# A nanobody against an enterococcal DUF960 protein

This site asks a binder to deal with two kinds of chemistry at once. Aromatic and aliphatic side chains offer surface to bury, while the loops around them carry acidic groups that are costly to cover without a hydrogen-bond partner or a countercharge. The target is a DUF960 domain-containing protein from Enterococcus, possibly one domain of a larger chain, and the binder is a 126-residue nanobody.

Target sequence: MFDNSQKRYVTRGVNTQISHQIQLACWRLIDRENQLDNELDYLQIFEFEVLTPRHLAIIHRQEEPERINRIIIELIECTILDTEKLWVIDDGSTQTMLLPEEY

Starting nanobody: QVQLQESGGGLVQAGGSLRLSCAASGNLSSFKVVGWYRQAPGKERELVASITSDGSTNYADSVKGRFTISRDNAKNTVYLQMNSLKPEDTAVYYCAAKRASRFPRLYRNPNAWRYWGQGTQVTVSS

Predicted starting complex, target first:
Amino acid sequence: MFDNSQKRYVTRGVNTQISHQIQLACWRLIDRENQLDNELDYLQIFEFEVLTPRHLAIIHRQEEPERINRIIIELIECTILDTEKLWVIDDGSTQTMLLPEEY
Amino acid sequence: QVQLQESGGGLVQAGGSLRLSCAASGNLSSFKVVGWYRQAPGKERELVASITSDGSTNYADSVKGRFTISRDNAKNTVYLQMNSLKPEDTAVYYCAAKRASRFPRLYRNPNAWRYWGQGTQVTVSS
């Protein structure tokens, strides 16, 4: 799952609602699990909690095997985050970052 | 740990019927969803039907009204009754199972399923 040879896509909805910094943080969380050789599910779930104007908690979850991790990142100025949830899906040929309602 | 084994495939004339069975080696009730996929030559796998542990069913538009999925937990078996068969139904049919069921609209993605049978061939002649 999430093989480096697959192409990665981000939907228009994600690009308009979620700043690139946050998108990259989510991709890095997936890539970190791969680097650690941890088993990845096809569905990677991200939930966002703004802690302060400069700090965002990202909850990274998957269903099987069940895993939940939480990190805090420091936001750069002019960060956009208009949603609380984000998915990344591996469909066997591509990896797509999307809003749950776009599926 | 869990093994799924399909049976009931074969050659049938158009308009005919077949009943596929999927036997589970473990406790079938431990799976939230069981489903049937098919793969025709040169095509991607497609979800044909699914049934949840509470009995809710879902069907591909191409098979609605012709196919029926059912579940017998006492026999650890899931069935696919296929009626009014068409040549387009020719494919290898796979049984699949998963333990989580939170996002039903994702079941069309074959990567959503953890357990797979080996497949049974269904051939519908014209």
């Amino acid at each position: 799952m999430f093989d480096n040879s697959q192409k990665r896509y981000v939907t228009r909805g994600v690009n308009t609602q979620i700043s690139h910094q946050i998108q990259l943080a989510c991709w890095r969380l997936i890539d970190r699990e791969n680097q650690l050789d941890n088993e990845l599910d096809y569905l990677q779930i991200f939930e966002f909690e703004v802690l302060t104007p400069r700090h965002l908690a990202i909850i990274h979850r998957q269903e099987e095997p069940e895993r939940i991790n939480r990190i805090i990142i420091e936001l750069i100025e002019c960060t956009i985050l208009d949603t609380e949830k984000l998915w990344v899906i591996d469909d066997g040929s591509t990896q797509t970052m999307l809003l749950p309602e776009e599926y | 740990q869990v093994q799924l084994q399909e049976s009931g495939g074969g050659l049938v004339q158009a308009g005919g019927s077949l009943r596929l069975s999927c036997a589970a080696s473990g406790n079938l009730s431990s799976f939230k969803v069981v489903g049937w996929y098919r793969q025709a030559p040169g095509k991607e796998r497609e979800l044909v039907a699914s049934i949840t542990s509470d009995g809710s069913t879902n069907y591909a538009d191409s098979v609605k009204g012709r196919f029926t999925i059912s579940r017998d937990n006492a026999k650890n078996t899931v069935y696919l009754q296929m009626n009014s068969l068409k040549p387009e139904d020719t494919a290898v049919y796979y049984c699949a199972a998963k333990r989580a069921s939170r996002f039903p609209r994702l079941y069309r993605n074959p990567n959503a399923w953890r357990y797979w049978g080996q497949g049974t061939q269904v051939t519908v002649s014209s």

All structures and binding changes described here come from computer prediction, with no laboratory measurement. Residues are numbered sequentially along each chain, without an antibody numbering scheme.

The starting design, which serves as the first lead, meets the target through CDR3. The target's nonpolar surface includes Tyr42, Leu43, Ile45, Trp87, Ile89 and Tyr103, and its acidic surroundings include Glu39, Asp41, Glu63, Glu64, Asp90 and Asp91. Substitutions always refer to the nanobody, and each variant is made from the current lead and compared with it.

## The Glu64 edge and the surface around Trp87

Y115F leaves predicted affinity about the same. The binder's Tyr115 only grazes target Glu64, and phenylalanine makes no consistent contact, so the hydroxyl appears to contribute little. The substitution is not kept.

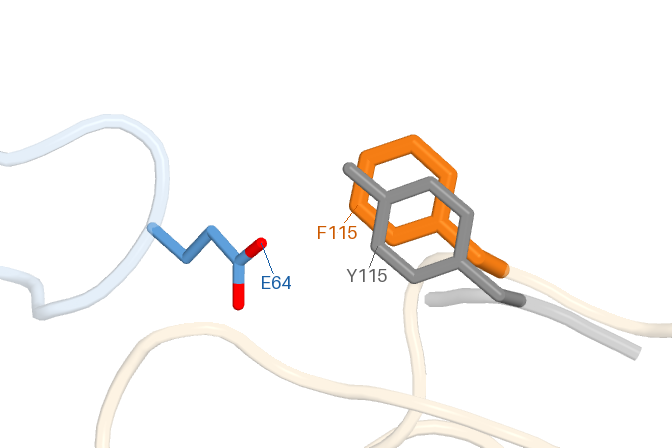
Y115F beside target Glu64, with the old side chain in gray, the new one in orange and target residues in blue. Each close-up shows one of several predicted models, with close polar atoms joined by dashes; the text goes by what most predictions agree on, which may be fewer bonds.

With F103I, the nanobody is predicted to bind more weakly. Its Phe103 lies against target Leu43, Ile45, Glu63 and Trp87, whereas isoleucine reaches only Trp87. Both side chains are hydrophobic, which suggests that the reach and flat face of the ring are what matter. Phenylalanine stays.

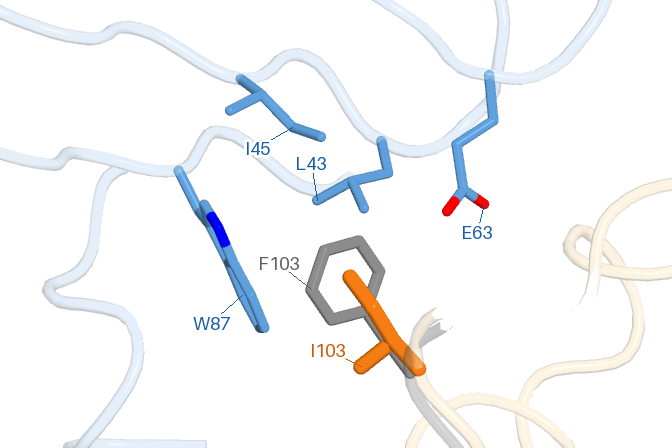
F103I with target Leu43, Ile45, Glu63 and Trp87.

L106V gives a much lower predicted affinity. The binder's Leu106 nestles among target Tyr42, Leu43, Trp87 and Tyr103, and the valine variant cannot be placed reliably on the target. Valine is a carbon shorter and branches next to the backbone, so it probably cannot fill this aromatic-lined space. Leucine is retained.

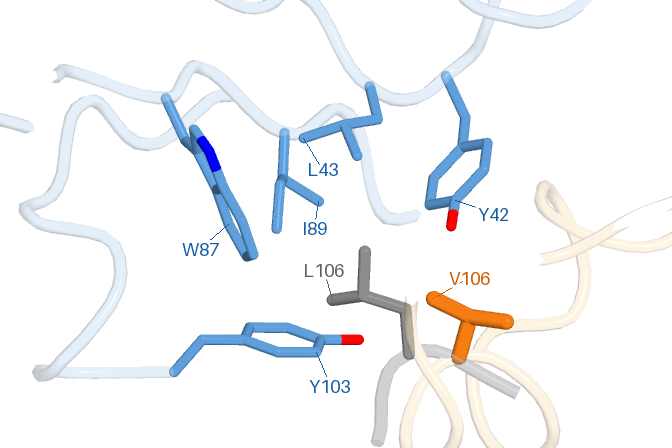
L106V with target Tyr42, Leu43, Trp87, Ile89 and Tyr103.

The variant F103G/A112V/R114T is predicted to bind far more weakly, and its binding geometry is uncertain. Glycine removes the ring at binder position 103, and valine adds bulk where Ala112 touches target Tyr42. Threonine gives up the salt bridges from the binder's Arg114 to target Glu39 and Asp41, and is too short to copy its hydrogen bond to the Glu64 backbone. Any of these could contribute, and none is adopted.

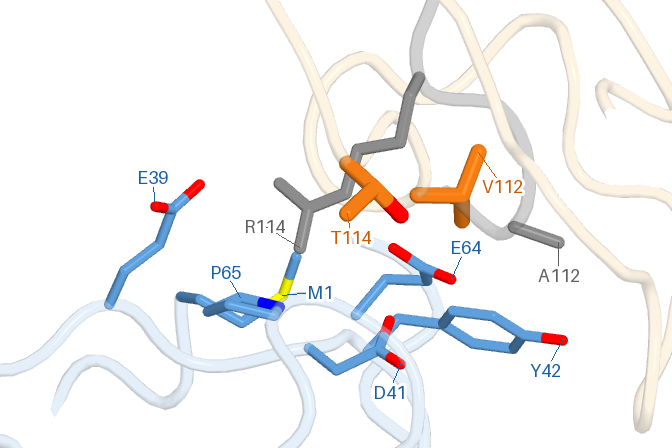
R114T and A112V near target Glu39, Asp41, Tyr42 and Glu64.

## Tyr103 and the Asp90 loop of the target

Predicted affinity is much lower for R105Y/L106R/N109G, which yields no trustworthy complex. In the current lead, Arg105 rests on target Trp87 and Tyr103 and hydrogen-bonds to the Pro100 backbone, while Asn109 bonds to the backbone of target Asp90. The variant disturbs both and puts a charge in the nonpolar seat of Leu106. Burying that charge is a plausible cost, though it cannot be separated from the others. The lead is unchanged.

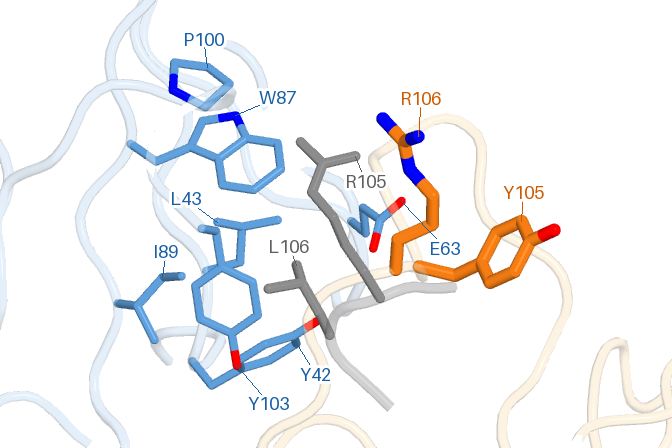
R105Y and L106R, with the variant laid onto the earlier design's pose, near target Tyr42, Trp87, Pro100 and Tyr103.

N109M is predicted to bind more tightly. The binder's Asn109 hydrogen-bonds to the target's Asp90 backbone and touches Asp91. Methionine loses the bond but keeps the Asp91 contact and extends to Tyr42, Ile89 and Tyr103, and the binder's Asn111 now meets Asp91 too. A flexible nonpolar chain covering this surface seems to be worth more than the hydrogen bond it displaces. This variant becomes the current lead.

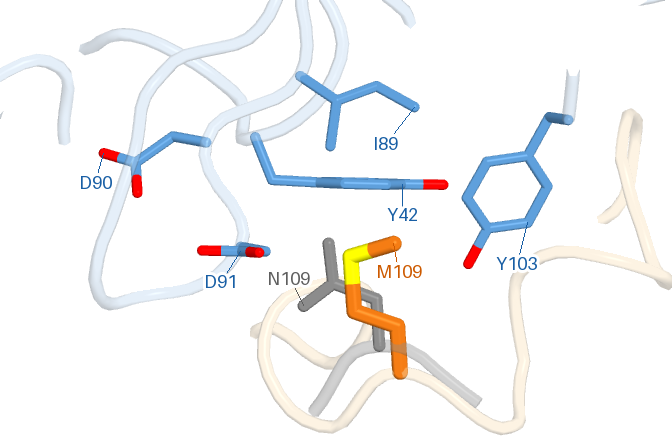
N109M with target Tyr42, Ile89, Asp90, Asp91 and Tyr103.

## The acidic rim and the edge of Trp87

For A100K/L106V/R114L, predicted affinity is far lower and no dependable binding mode emerges. Lysine replaces the small Ala100 next to target Glu63, and leucine removes the salt bridges from Arg114 to target Glu39 and Asp41. L106V caused a large predicted loss by itself in the starting design and could account for this one, so little can be concluded about its companions. All are left behind.

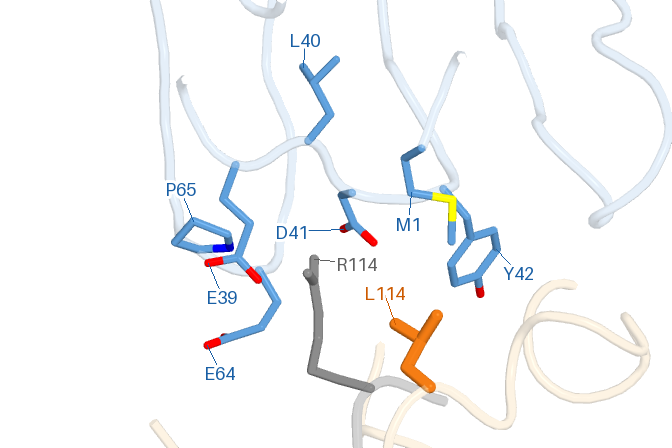
R114L near target Glu39, Asp41, Tyr42 and Glu64.

R102N makes no appreciable difference to predicted affinity. The binder's Arg102 sits near the like charge of target Arg61, and asparagine removes that pairing while touching and hydrogen-bonding to Glu63. The exchange looks favorable, and the contacts do not explain why it brings no gain. Arginine remains.

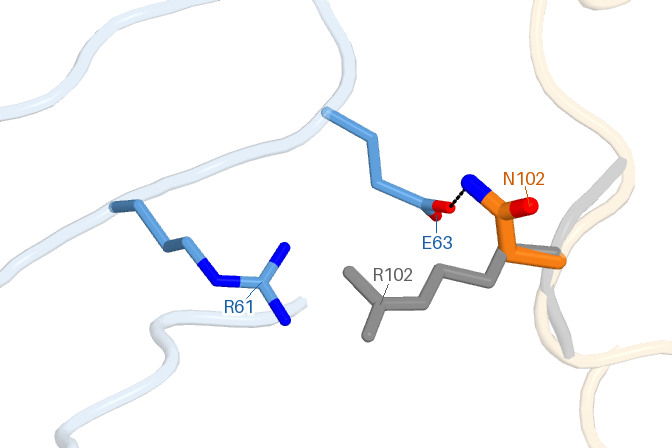
R102N with target Arg61 and Glu63.

R102V, at the same position, is predicted to bind more weakly. Valine also ends the pairing with target Arg61, but it lies against Glu63 without offering a hydrogen bond. Taken with the asparagine result, this suggests that the repulsion is minor and that a polar side chain suits the position better than a branched nonpolar one. Valine is not adopted.

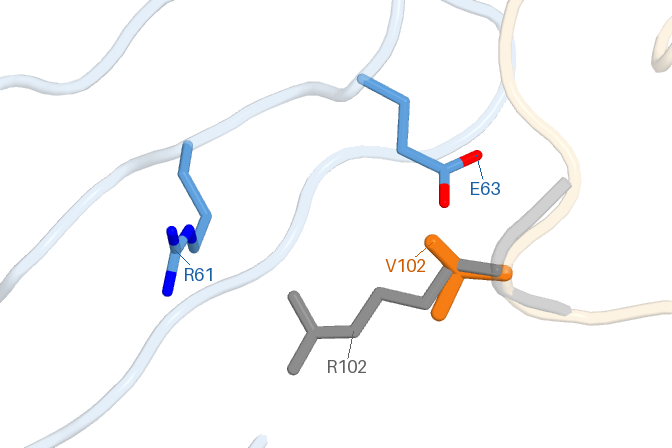
R102V with target Arg61 and Glu63.

Predicted affinity is lower with R105T. The binder's Arg105 lies along target Trp87 and donates a hydrogen bond to the Pro100 backbone, whereas threonine touches only target Tyr103. Arginine can cover an aromatic face and still reach a backbone carbonyl, and threonine is probably too short to do the same. The lead keeps Arg105.

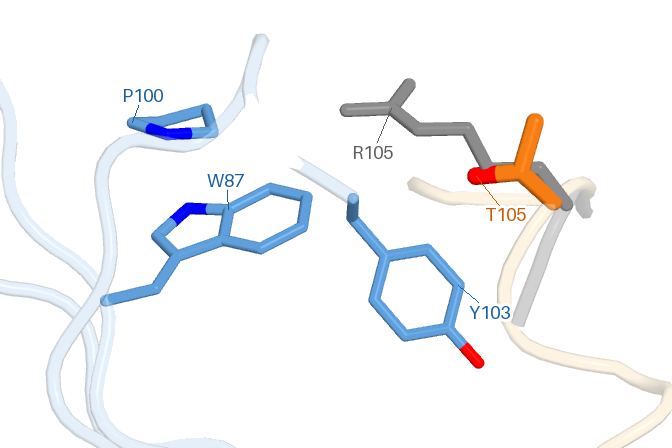
R105T with target Trp87, Pro100 and Tyr103.

R99T has a higher predicted affinity. The binder's Arg99 forms a salt bridge and a backbone hydrogen bond with target Glu64. Threonine keeps the backbone bond and the close contact, and replaces the salt bridge with a side-chain hydrogen bond. Meanwhile, the binder's Lys98 takes up a salt bridge to Glu64 and Ala100 comes into contact with it. The smaller residue may let this stretch of CDR3 fit more closely around the glutamate. R99T joins N109M in the current lead.

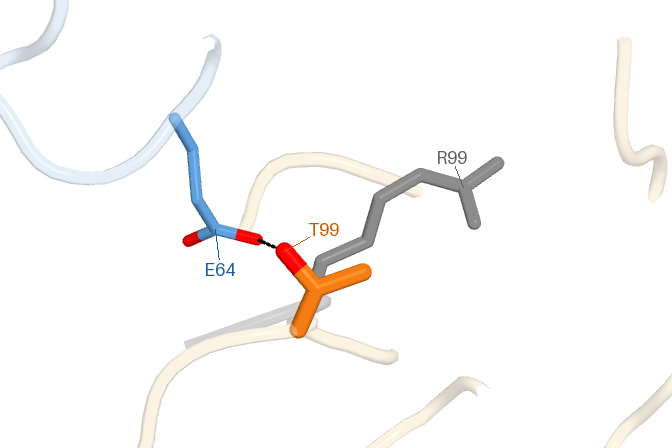
R99T with target Glu64.

## Across the CDR3 footprint

R102Y/R105M/R114H is predicted to bind much more weakly. The binder's Tyr102 gains a backbone hydrogen bond to target Glu63, where arginine made only glancing contact. Met105 keeps target Tyr103 but loses Trp87 and the Pro100 bond, and His114 trades the salt bridge to target Glu39 for a hydrogen bond to Asp41. The binder's Lys98 and Ala100 also let go of Glu64. The new bonds apparently fail to offset these scattered losses, and the variant is set aside.

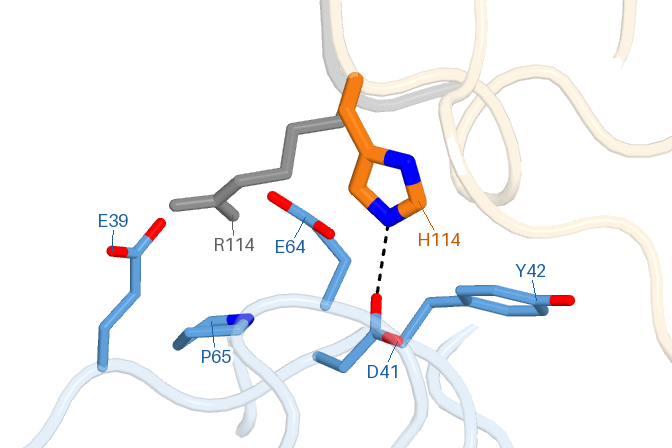
R114H near target Glu39, Asp41, Tyr42 and Glu64.

F103M/N111L/R114H leads to a far lower predicted affinity, with no reliable placement on the target. Methionine replaces the binder's ring beside target Trp87, and leucine cannot make the side-chain hydrogen bond from Asn111 to the target's Asp90 backbone. Histidine, being mostly neutral, is a poor stand-in for arginine opposite Glu39. Their separate effects are unknown, and the lead stands.

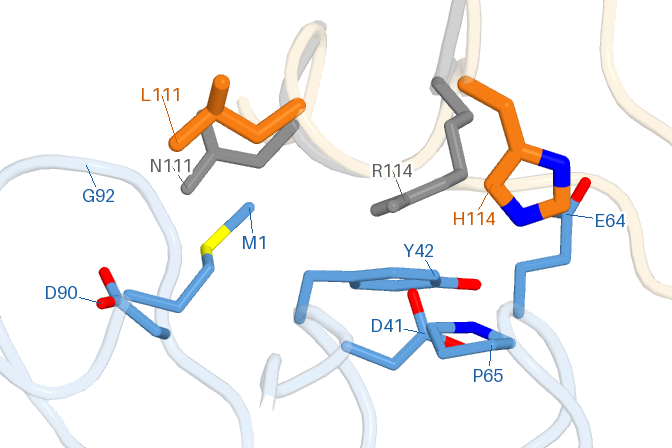
N111L and R114H, with the variant laid onto the earlier design's pose, near target Met1, Asp41, Glu64 and Asp90.

The combination F103L/R105N/N111Y is predicted to bind far more weakly, and its position on the target is unresolved. It removes the ring at binder position 103, shortens the side chain that reaches target Pro100, and introduces a bulky ring where Asn111 meets target Met1, Asp90 and Asp91. The result agrees with the earlier single substitutions at 103 and 105 but does not isolate a cause. Nothing is carried forward.

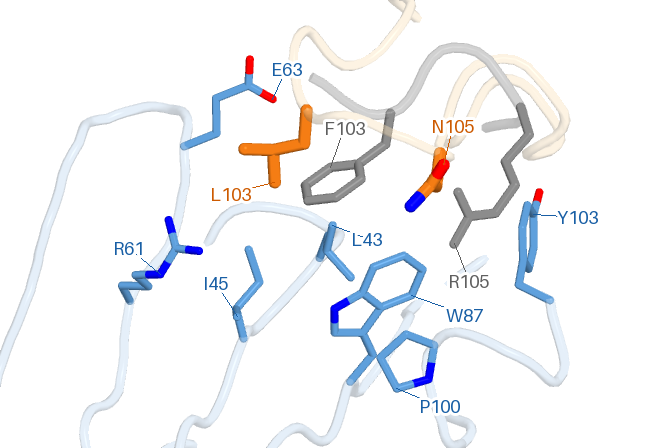
F103L and R105N near target Leu43, Ile45, Trp87, Pro100 and Tyr103.

With F31L/F103Y/R114K, predicted affinity is higher. The binder's new Tyr103 preserves the phenylalanine's contacts with target Leu43, Ile45, Glu63 and Trp87. Lys114 keeps the salt bridge to target Glu39 while giving up contact with Glu64, and the binder's Asn111 gains contact with Tyr42. Position 31, in CDR1, makes no lasting target contact as either residue. Keeping both the ring and the charge may explain why the changes are tolerated, but the contacts do not reveal the source of the gain. All three enter the current lead.

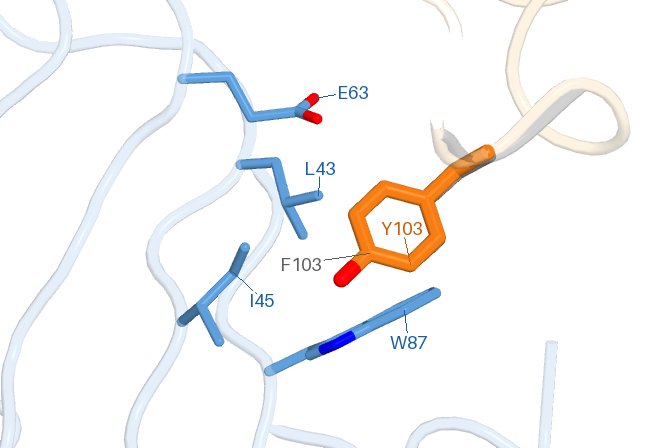
F103Y with target Leu43, Ile45, Glu63 and Trp87.

## The Glu63 loop and the surface around Tyr42

K98P/A100L/L106R is predicted to bind much more weakly, and no credible complex is obtained. Proline removes the salt bridge from Lys98 to target Glu64 and constrains the backbone. Leucine adds bulk where Ala100 meets target Glu63 and Glu64, and arginine again brings charge to the nonpolar seat at binder position 106. Each is a possible cause, and none is retained.

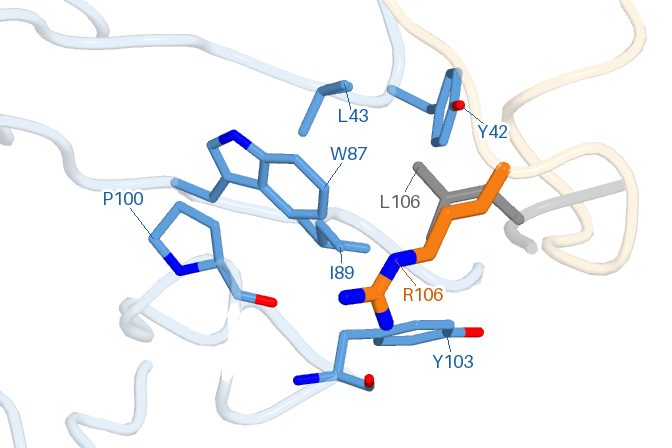
L106R, with the variant laid onto the earlier design's pose, near target Tyr42, Leu43, Trp87 and Tyr103.

Predicted affinity is far lower for A100V/M109D/A112T, whose orientation on the target is also uncertain. Aspartate replaces the methionine covering target Tyr42, Ile89 and Tyr103, and would put a negative charge near Asp91. That is a plausible mismatch, but the branched replacements for the binder's Ala100 and Ala112 could also crowd the interface. The current lead stays as it is.

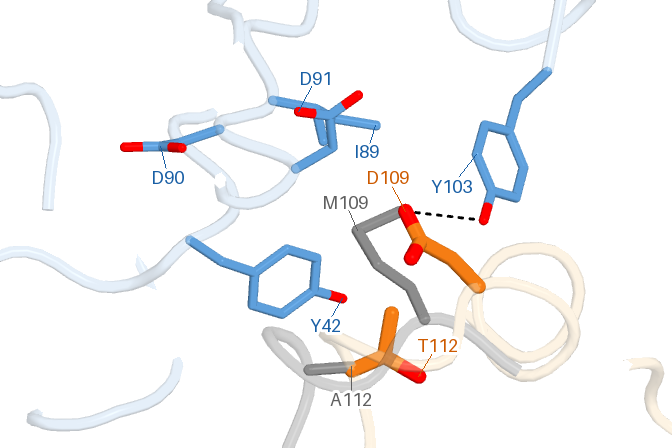
M109D and A112T near target Tyr42, Ile89, Asp90, Asp91 and Tyr103.

A100G leaves predicted affinity essentially level. The alanine's contacts with target Glu63 and Glu64 give way to a backbone hydrogen bond to Glu64. The binder's Ser101 and Arg102 gain backbone bonds to Glu63, and Lys98 gains a salt bridge to it. Elsewhere, Arg105 loses contact with target Trp87 and Tyr103, and Asn111 with Tyr42. The loop seems to trade aromatic contact for polar bonds of similar value, and alanine is kept.

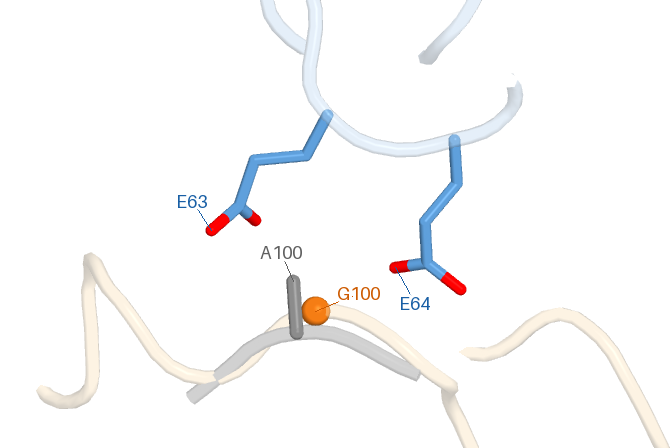
A100G with target Glu63 and Glu64.

L106F is predicted to bind about as tightly as the current lead. Phenylalanine keeps the leucine's contacts with target Tyr42, Trp87 and Tyr103 and adds Leu43 and Ile89. However, the binder's Met109 loses target Tyr103, and Asn111 loses Tyr42. The larger ring appears to fit at its neighbors' expense, and leucine remains.

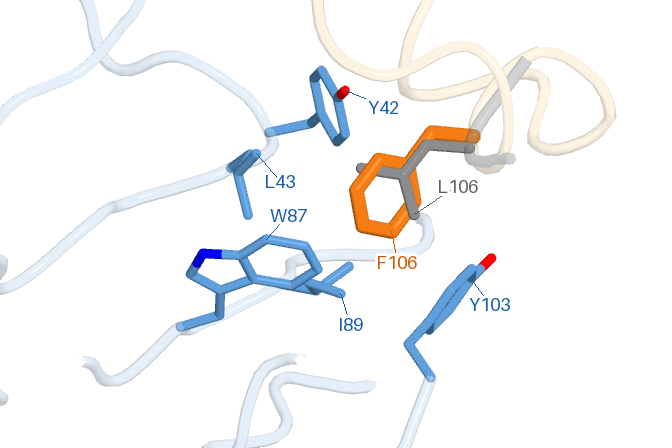
L106F with target Tyr42, Leu43, Trp87, Ile89 and Tyr103.

## The resulting complex

The best design overall carries F31L/R99T/F103Y/N109M/R114K. It is predicted to bind far more tightly than the starting nanobody, although confidence in the modelled interface is only moderate.

Final nanobody: QVQLQESGGGLVQAGGSLRLSCAASGNLSSLKVVGWYRQAPGKERELVASITSDGSTNYADSVKGRFTISRDNAKNTVYLQMNSLKPEDTAVYYCAAKTASRYPRLYRMPNAWKYWGQGTQVTVSS

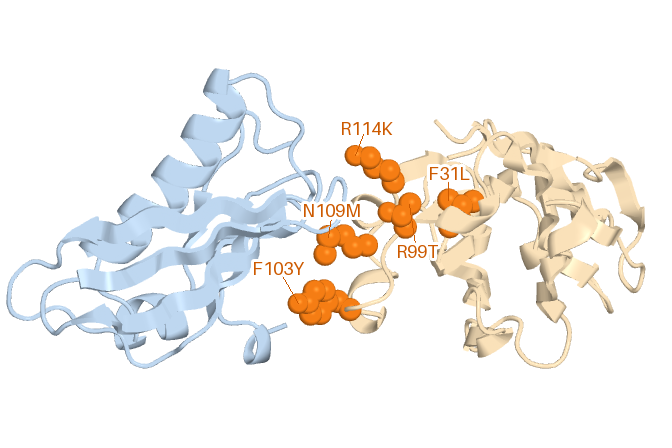
The whole final complex, with the target in pale blue, the binder in pale orange and the side chains that differ from the start as orange spheres.

## What the target wants from a binder

The predictions favor a CDR3 that covers the target's nonpolar surface with side chains of sufficient reach. Binder position 103 suits an aromatic ring, tyrosine or phenylalanine, across target Leu43, Ile45 and Trp87. Position 106 suits leucine or phenylalanine among target Tyr42, Trp87 and Tyr103, and methionine at 109 extends that cover to Ile89. Arginine at 105 combines aromatic contact with a bond to the target's Pro100 backbone.

At the acidic rim, the predictions favor threonine at binder position 99, with Lys98 supplying the countercharge to target Glu64. Every lead also has a positive charge at 114 facing target Glu39, Asn111 at the target's Asp90 loop, and alanines at 100 and 112. These preferences are less certain, because the variants that lose predicted affinity at those positions all carry other substitutions. Glycine at 100, asparagine at 102 and phenylalanine at 115 are tolerated without benefit.

The clearest things to avoid are short, branched replacements: valine at 106 above all, then isoleucine at 103, threonine at 105 and valine at 102. Evidence from combined substitutions also cautions against charge at 106 or 109 and extra bulk at 100, 111 or 112. An added contact is best judged together with what its neighbors lose, since the computed gains and losses along this loop can cancel.